# Fitting a minibinder to a pyrin domain

Let's begin with a phenylalanine. It sits among leucines and valines, with charged residues nearby, on a helical face of our target, a pyrin domain-containing protein from Tetraodontiformes. Nothing here is measured; every structure and outcome is computed.

The target: MTEQISKLLKDFLDELDDTMLREFKWYLGQHKERGSRPIQRSQLENTSRTETVDKLVQAYGAEGAVVTTVDVLYRMRLNDLATQLQNLRSTSA

Our starting binder, 65 residues long: NIEEKKKKLKKQLKKAKLLIKMLEILMKEGDSSSDNVFFKYIILERFYKRVAKELKKVEEEEKNN

Structure prediction before any mutation:
Amino acid sequence: MTEQISKLLKDFLDELDDTMLREFKWYLGQHKERGSRPIQRSQLENTSRTETVDKLVQAYGAEGAVVTTVDVLYRMRLNDLATQLQNLRSTSA
Amino acid sequence: NIEEKKKKLKKQLKKAKLLIKMLEILMKEGDSSSDNVFFKYIILERFYKRVAKELKKVEEEEKNN
Repeated sequence: MTEQISKLLKDFLDELDDTMLREFKWYLGQHKERGSRPIQRSQLENTSRTETVDKLVQAYGAEGAVVTTVDVLYRMRLNDLATQLQNLRSTSA
Repeated sequence: NIEEKKKKLKKQLKKAKLLIKMLEILMKEGDSSSDNVFFKYIILERFYKRVAKELKKVEEEEKNN
């Protein structure tokens, strides 16, 4: 399970361009779980996509890494993903 | 322009599909966090279907012009 998740997280981060990856790391380093931040922004400075996956899995476990990734994307993409997800609760298809 | 719109939609589909696949693995193999994982799966599946429908509309409009 963990190796499968790590590969898929890597593939996902590969779909982010450098600007989006930088934004993703910013929100990831701000993300809190139970009142604390498992990953500090300094730990994400100059990390590769692979290193970023390793930090995610080390801090949250495989399941937590996926859940956190979705939560970070929600905050990161307020105009794209968050707006579209909110519209799923209305009448739009 | 139409080609840019299609490219953006295809990239969104690929990103969403990767997240959905990860959530599917968790639902099969992870018992302890099912509600949070399940809700995220449902939301992303609906997002995927909506973007796929929009891409199909753009492709149909391209044929009719």

That phenylalanine is the target's Phe12. The binder's first helix meets it with Lys15, Leu18 and Leu19, while the second helix lies against target Glu63, Val67 and Val70. Every mutation we discuss is in the binder.

## Trial 1: Phe47 to Met

Here Phe47 to Met lowers predicted binding. This second-helix phenylalanine has no consistent partner, whereas methionine reaches target Leu78, Leu81 and Ala82. Meanwhile, binder Leu26 leaves target Met1 and binder Val37 leaves target Glu63, suggesting an unhelpful shift in pose.

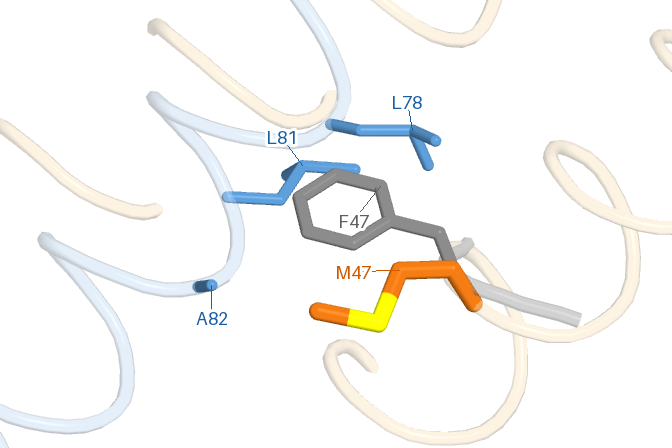
Phe47 (gray) to Met (orange) near target Leu78, Leu81 and Ala82 (blue), with the old binder overlaid on the new pose. Throughout, dashed lines are the polar contacts of just the one model drawn; some don't hold up in repeat predictions, and the text doesn't count them.

## Trial 2: Lys8 to Arg, Lys14 to Arg, Met22 to Gln

Checked by computation, Lys8 to Arg, Lys14 to Arg and Met22 to Gln together look like a major downgrade. No reliable complex emerges. Both arginines preserve charge, so suspicion falls on putting a polar amide among target Ile5, Leu8, Leu9 and Val66, though that mutation isn't isolated.

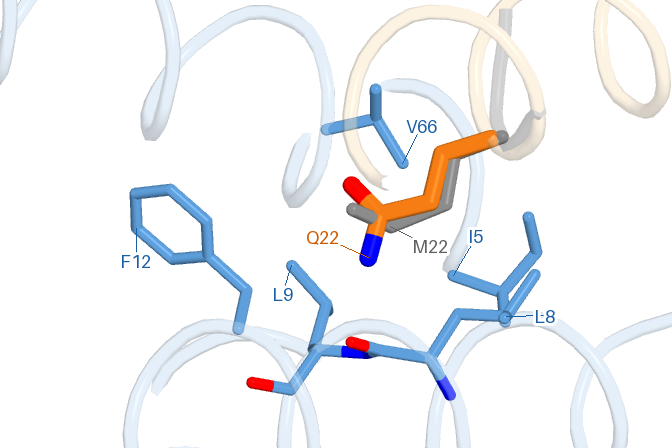
Met22 to Gln, overlaid on the earlier pose, near target Ile5, Leu8, Leu9 and Val66.

## Trial 3: Lys11 to Arg

The Lys11 to Arg variant, set against the best design so far, is predicted to bind about equally well. Arginine adds a hydrogen bond to the target's Glu15 backbone, but binder Leu44 loses target Val70, perhaps cancelling the benefit.

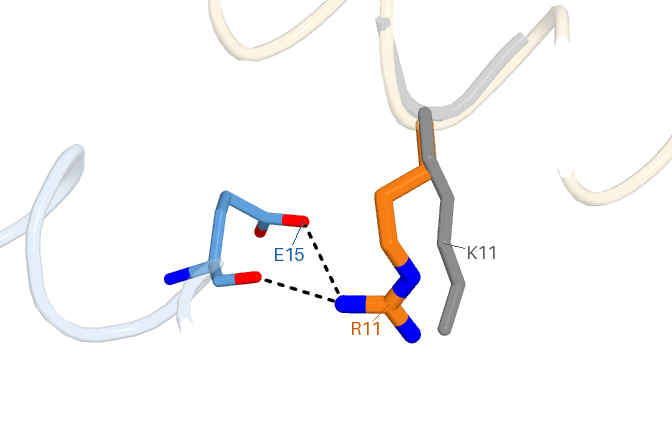
Lys11 to Arg beside target Glu15.

## Trial 4: Lys15 to Leu

Here Lys15 to Leu keeps predicted binding steady. Leucine retains target Phe12 and Glu15 and adds Leu16. The hydrophobic match seems sensible, but alone it isn't enough, and we keep the starting design.

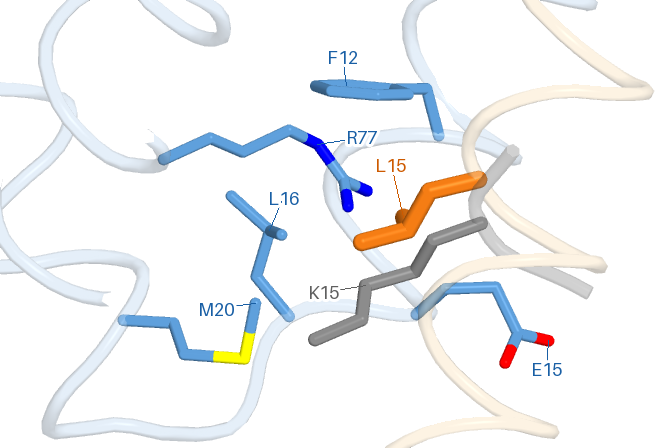
Lys15 to Leu near target Phe12, Glu15 and Leu16.

## Trial 5: Ile43 to Val

In the calculations, Ile43 to Val looks like a wash. Neither side chain consistently touches the target, so trimming a carbon here probably costs little.

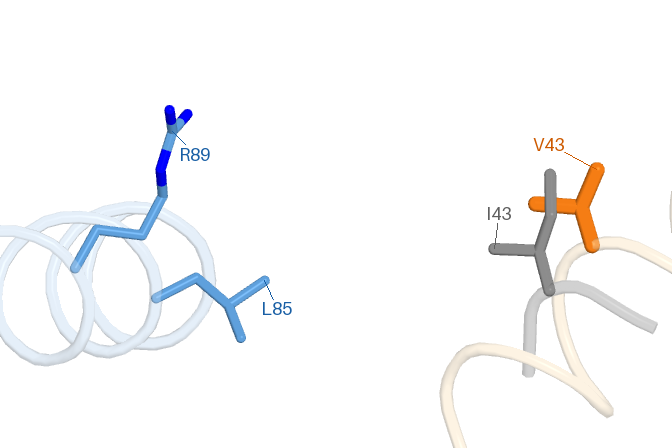
Ile43 to Val, shown with target Leu85 and Arg89.

## Trial 6: Lys15 to Leu, Lys40 to Ala, Phe47 to Met

The variant combining Lys15 to Leu, Lys40 to Ala and Phe47 to Met is a stronger predicted binder, and we carry all three forward. Leu15 keeps target Phe12 and Glu15 and adds Leu16 and Leu73. Ala40 gives up a salt bridge to target Asp71 but stays against Val67 and Val70. Met47 now rests on target Leu73 and Arg77, and binder Lys11 engages target Glu15 and Met20.

Remember that Leu15 alone is neutral and Met47 alone is unfavorable. The mutations may cooperate around target Leu73, but Ala40 is untested alone, so we can't assign the credit.

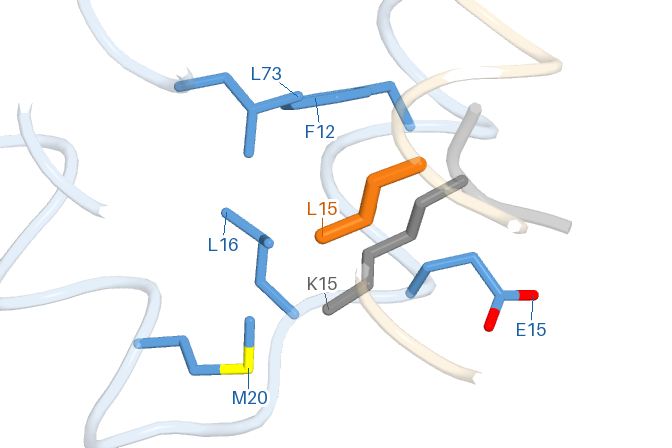
Lys15 to Leu among target Phe12, Glu15, Leu16 and Leu73.

## Trial 7: Met47 to Gln

Here Met47 to Gln lowers predicted binding relative to our updated design. Glutamine has similar reach, yet loses target Leu73 and only grazes Arg77. Its amide probably suits that surface less well than methionine's nonpolar tip.

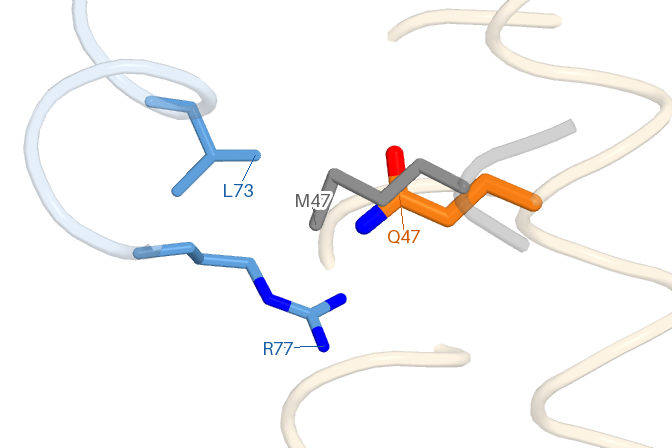
Met47 to Gln beside target Leu73 and Arg77.

## Trial 8: Met47 to Ile

When modelled, Met47 to Ile looks like a downgrade. Isoleucine touches target Tyr74 instead of Leu73 and Arg77, and binder Leu15 also loses target Leu73. Apparently hydrophobicity isn't sufficient here, and a flexible, unbranched chain fits this design better.

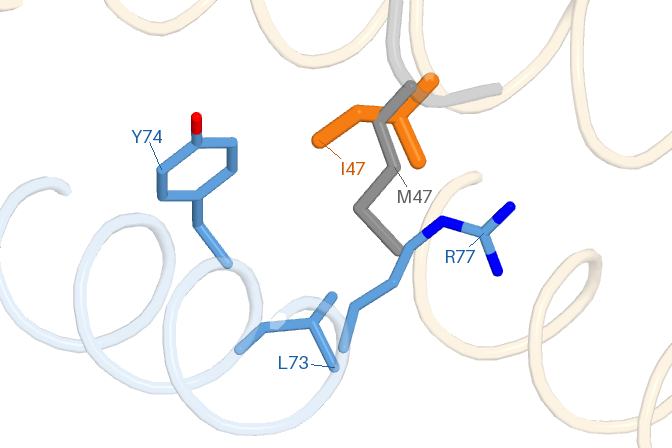
Met47 to Ile near target Leu73, Tyr74 and Arg77.

## Trial 9: Leu15 to Val

The Leu15 to Val variant, set against the best design so far, is a much weaker predicted binder. Valine keeps target Phe12, Glu15 and Leu73 but misses Leu16, and binder Lys21 loses target Leu8. Shorter reach and valine's poorer fit in helices may both contribute.

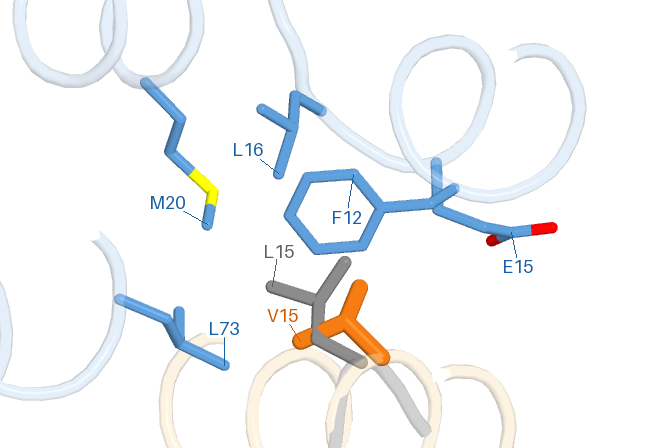
Leu15 to Val among target Phe12, Glu15, Leu16 and Leu73.

## Trial 10: Leu18 to Tyr, Leu19 to Phe, Leu26 to Phe

Here Leu18 to Tyr, Leu19 to Phe and Leu26 to Phe together lower predicted binding sharply. The leucines cover a stretch of target from Phe12 and Leu73 to Ile5 and Val66, while the variant can't be placed with confidence. The rings may crowd the interface, though we can't single one out.

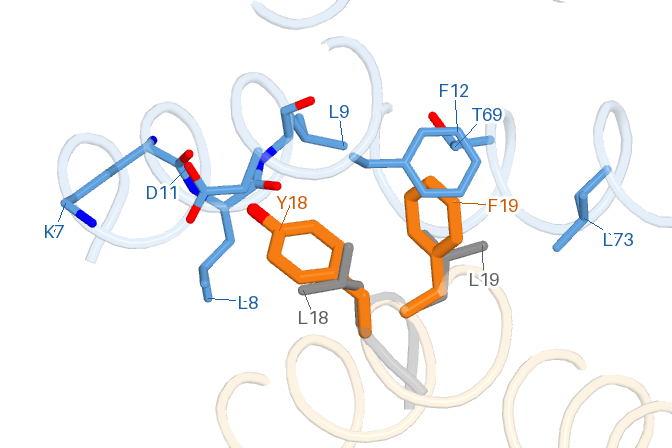
Leu19 to Phe and Leu18 to Tyr, overlaid on the earlier pose, near target Asp11, Phe12 and Leu73.

## Trial 11: Lys11 to Arg, Leu15 to Met, Glu29 to Asn

Checked computationally, Lys11 to Arg, Leu15 to Met and Glu29 to Asn look like a step down. Arg11 moves the salt bridge from target Glu15 to Asp17 and drops the backbone hydrogen bond. Met15 trades target Leu73 for Met20, and Asn29 settles against target Met1. The losses may outweigh the gains, but their shares are unclear.

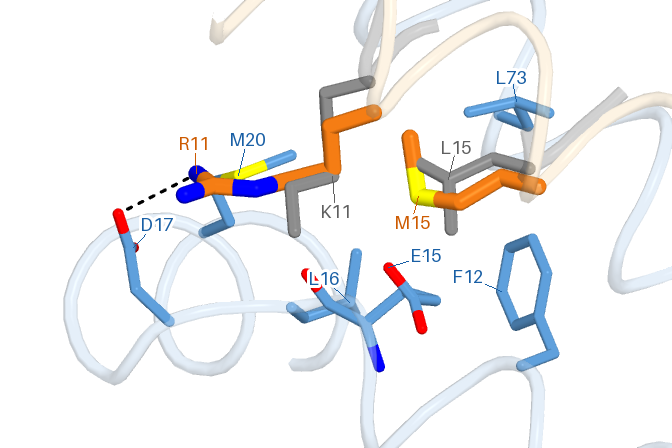
Leu15 to Met and Lys11 to Arg near target Glu15, Asp17, Met20 and Leu73.

## Trial 12: Val37 to Asn

The Val37 to Asn variant is predicted to bind more weakly than the best design so far. It keeps contact with target Glu63 and even adds a hydrogen bond, so contacts don't explain the drop. Stripping water from the amide may cost more than that bond repays.

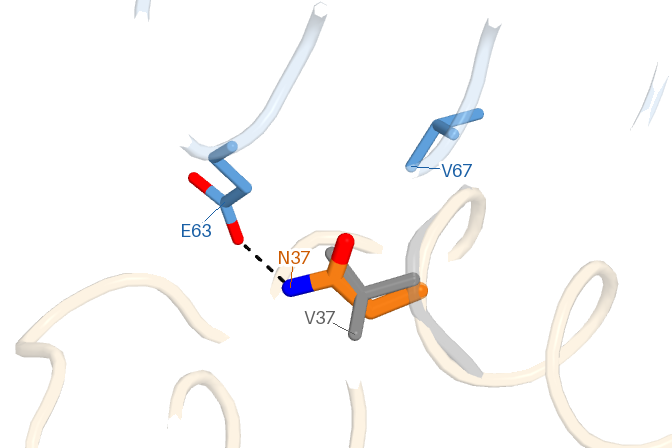
Val37 to Asn beside target Glu63 and Val67.

## Trial 13: Val37 to Ile

Here Val37 to Ile leaves expected binding about level. Isoleucine still leans on target Glu63, although binder Ala40 loses target Val67. Either nonpolar side chain seems acceptable, and valine stays.

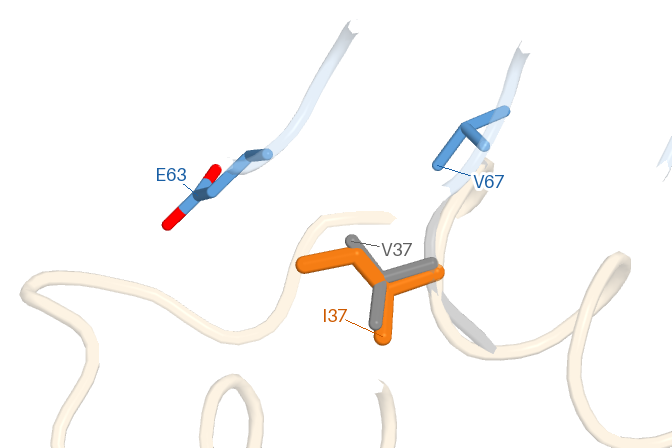
Val37 to Ile beside target Glu63 and Val67.

## Trial 14: Leu19 to Phe, Met22 to Ile, Glu54 to Tyr

Modelled together, Leu19 to Phe, Met22 to Ile and Glu54 to Tyr look like a severe downgrade. With no trustworthy pose, we reason from the old contacts. Phenylalanine adds bulk beside target Phe12, isoleucine adds branching near target Leu8 and Leu9, and tyrosine removes a salt bridge to target Arg77. Any could be responsible.

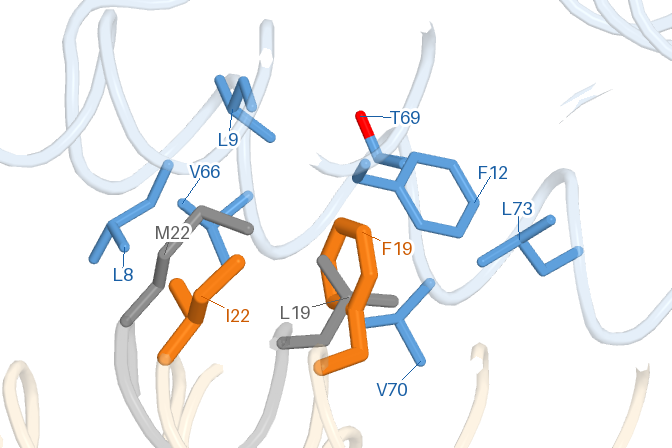
Leu19 to Phe and Met22 to Ile, overlaid on the earlier pose, near target Leu8, Leu9, Phe12 and Val66.

## Trial 15: Leu19 to Glu

The Leu19 to Glu variant is a far weaker predicted binder than the best design so far. Glutamate keeps target Thr69 and Val70 but loses Phe12 and Leu73. A charge in this hydrophobic center is probably expensive to bury.

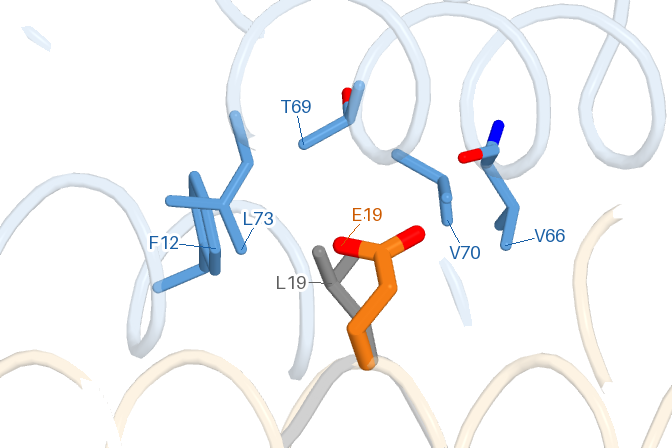
Leu19 to Glu among target Phe12, Thr69, Val70 and Leu73.

## Trial 16: Lys5 to Arg

Here Lys5 to Arg raises predicted binding, and we carry it forward. Lysine, near the start of the first helix, has no lasting partner. Arginine forms a salt bridge with target Asp80 and lies against Gln84, apparently outweighing repulsion from the target's nearby Arg77.

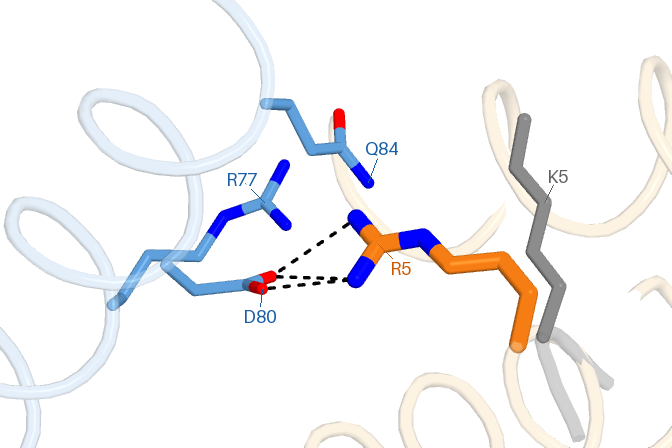
Lys5 to Arg near target Arg77, Asp80 and Gln84.

## Trial 17: Leu23 to Asn

By computation, Leu23 to Asn looks like a large downgrade. Leucine presses against target Val66, while the polar asparagine merely brushes Val66 and Val70. Binder Arg5 also loses its contacts, so the disturbance may travel along the helix.

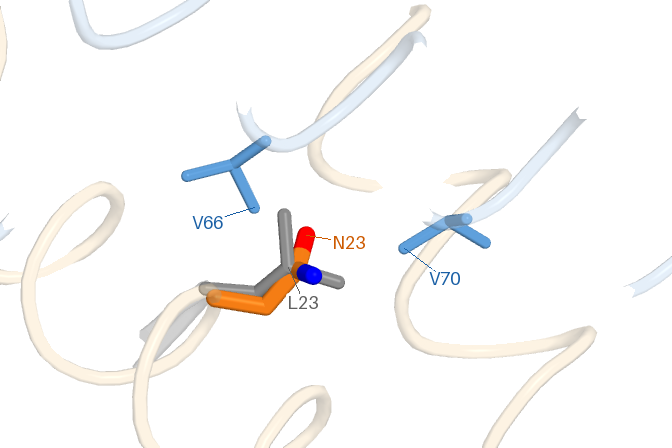
Leu23 to Asn beside target Val66 and Val70.

## What this target wants

The best design overall carries Lys5 to Arg, Lys15 to Leu, Lys40 to Ala and Phe47 to Met. It has a confidently modelled interface and is predicted to bind better than the start.

Its sequence: NIEERKKKLKKQLKLAKLLIKMLEILMKEGDSSSDNVFFAYIILERMYKRVAKELKKVEEEEKNN

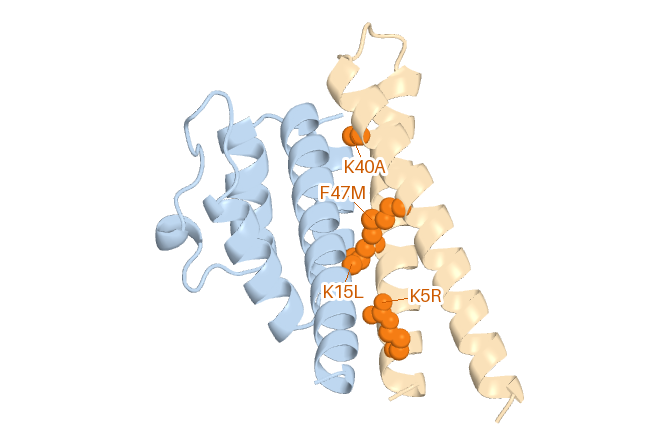
The final complex, with the target pale blue, the binder pale orange and the mutated side chains as orange spheres.

The predictions favor an aliphatic stripe on the binder's first helix, with leucines at 15, 18, 19, 23 and 26 and methionine at 22, covering the target around Phe12, Leu8, Val66 and Leu73. On the second helix, they favor valine or isoleucine at 37, and flexible Met47 in the company of Leu15 and Ala40. Around the rim, the favored design pairs opposite charges: binder Arg5 and Lys8 with target Asp80, binder Lys11 and Lys14 with target Glu15, and binder Glu54 with target Arg77.

They argue against shortening binder position 15, putting a negative charge at 19, or placing polar amides at 23, 37 or 47. Aromatic bulk in the stripe also looks risky, though that evidence comes only from combined mutations.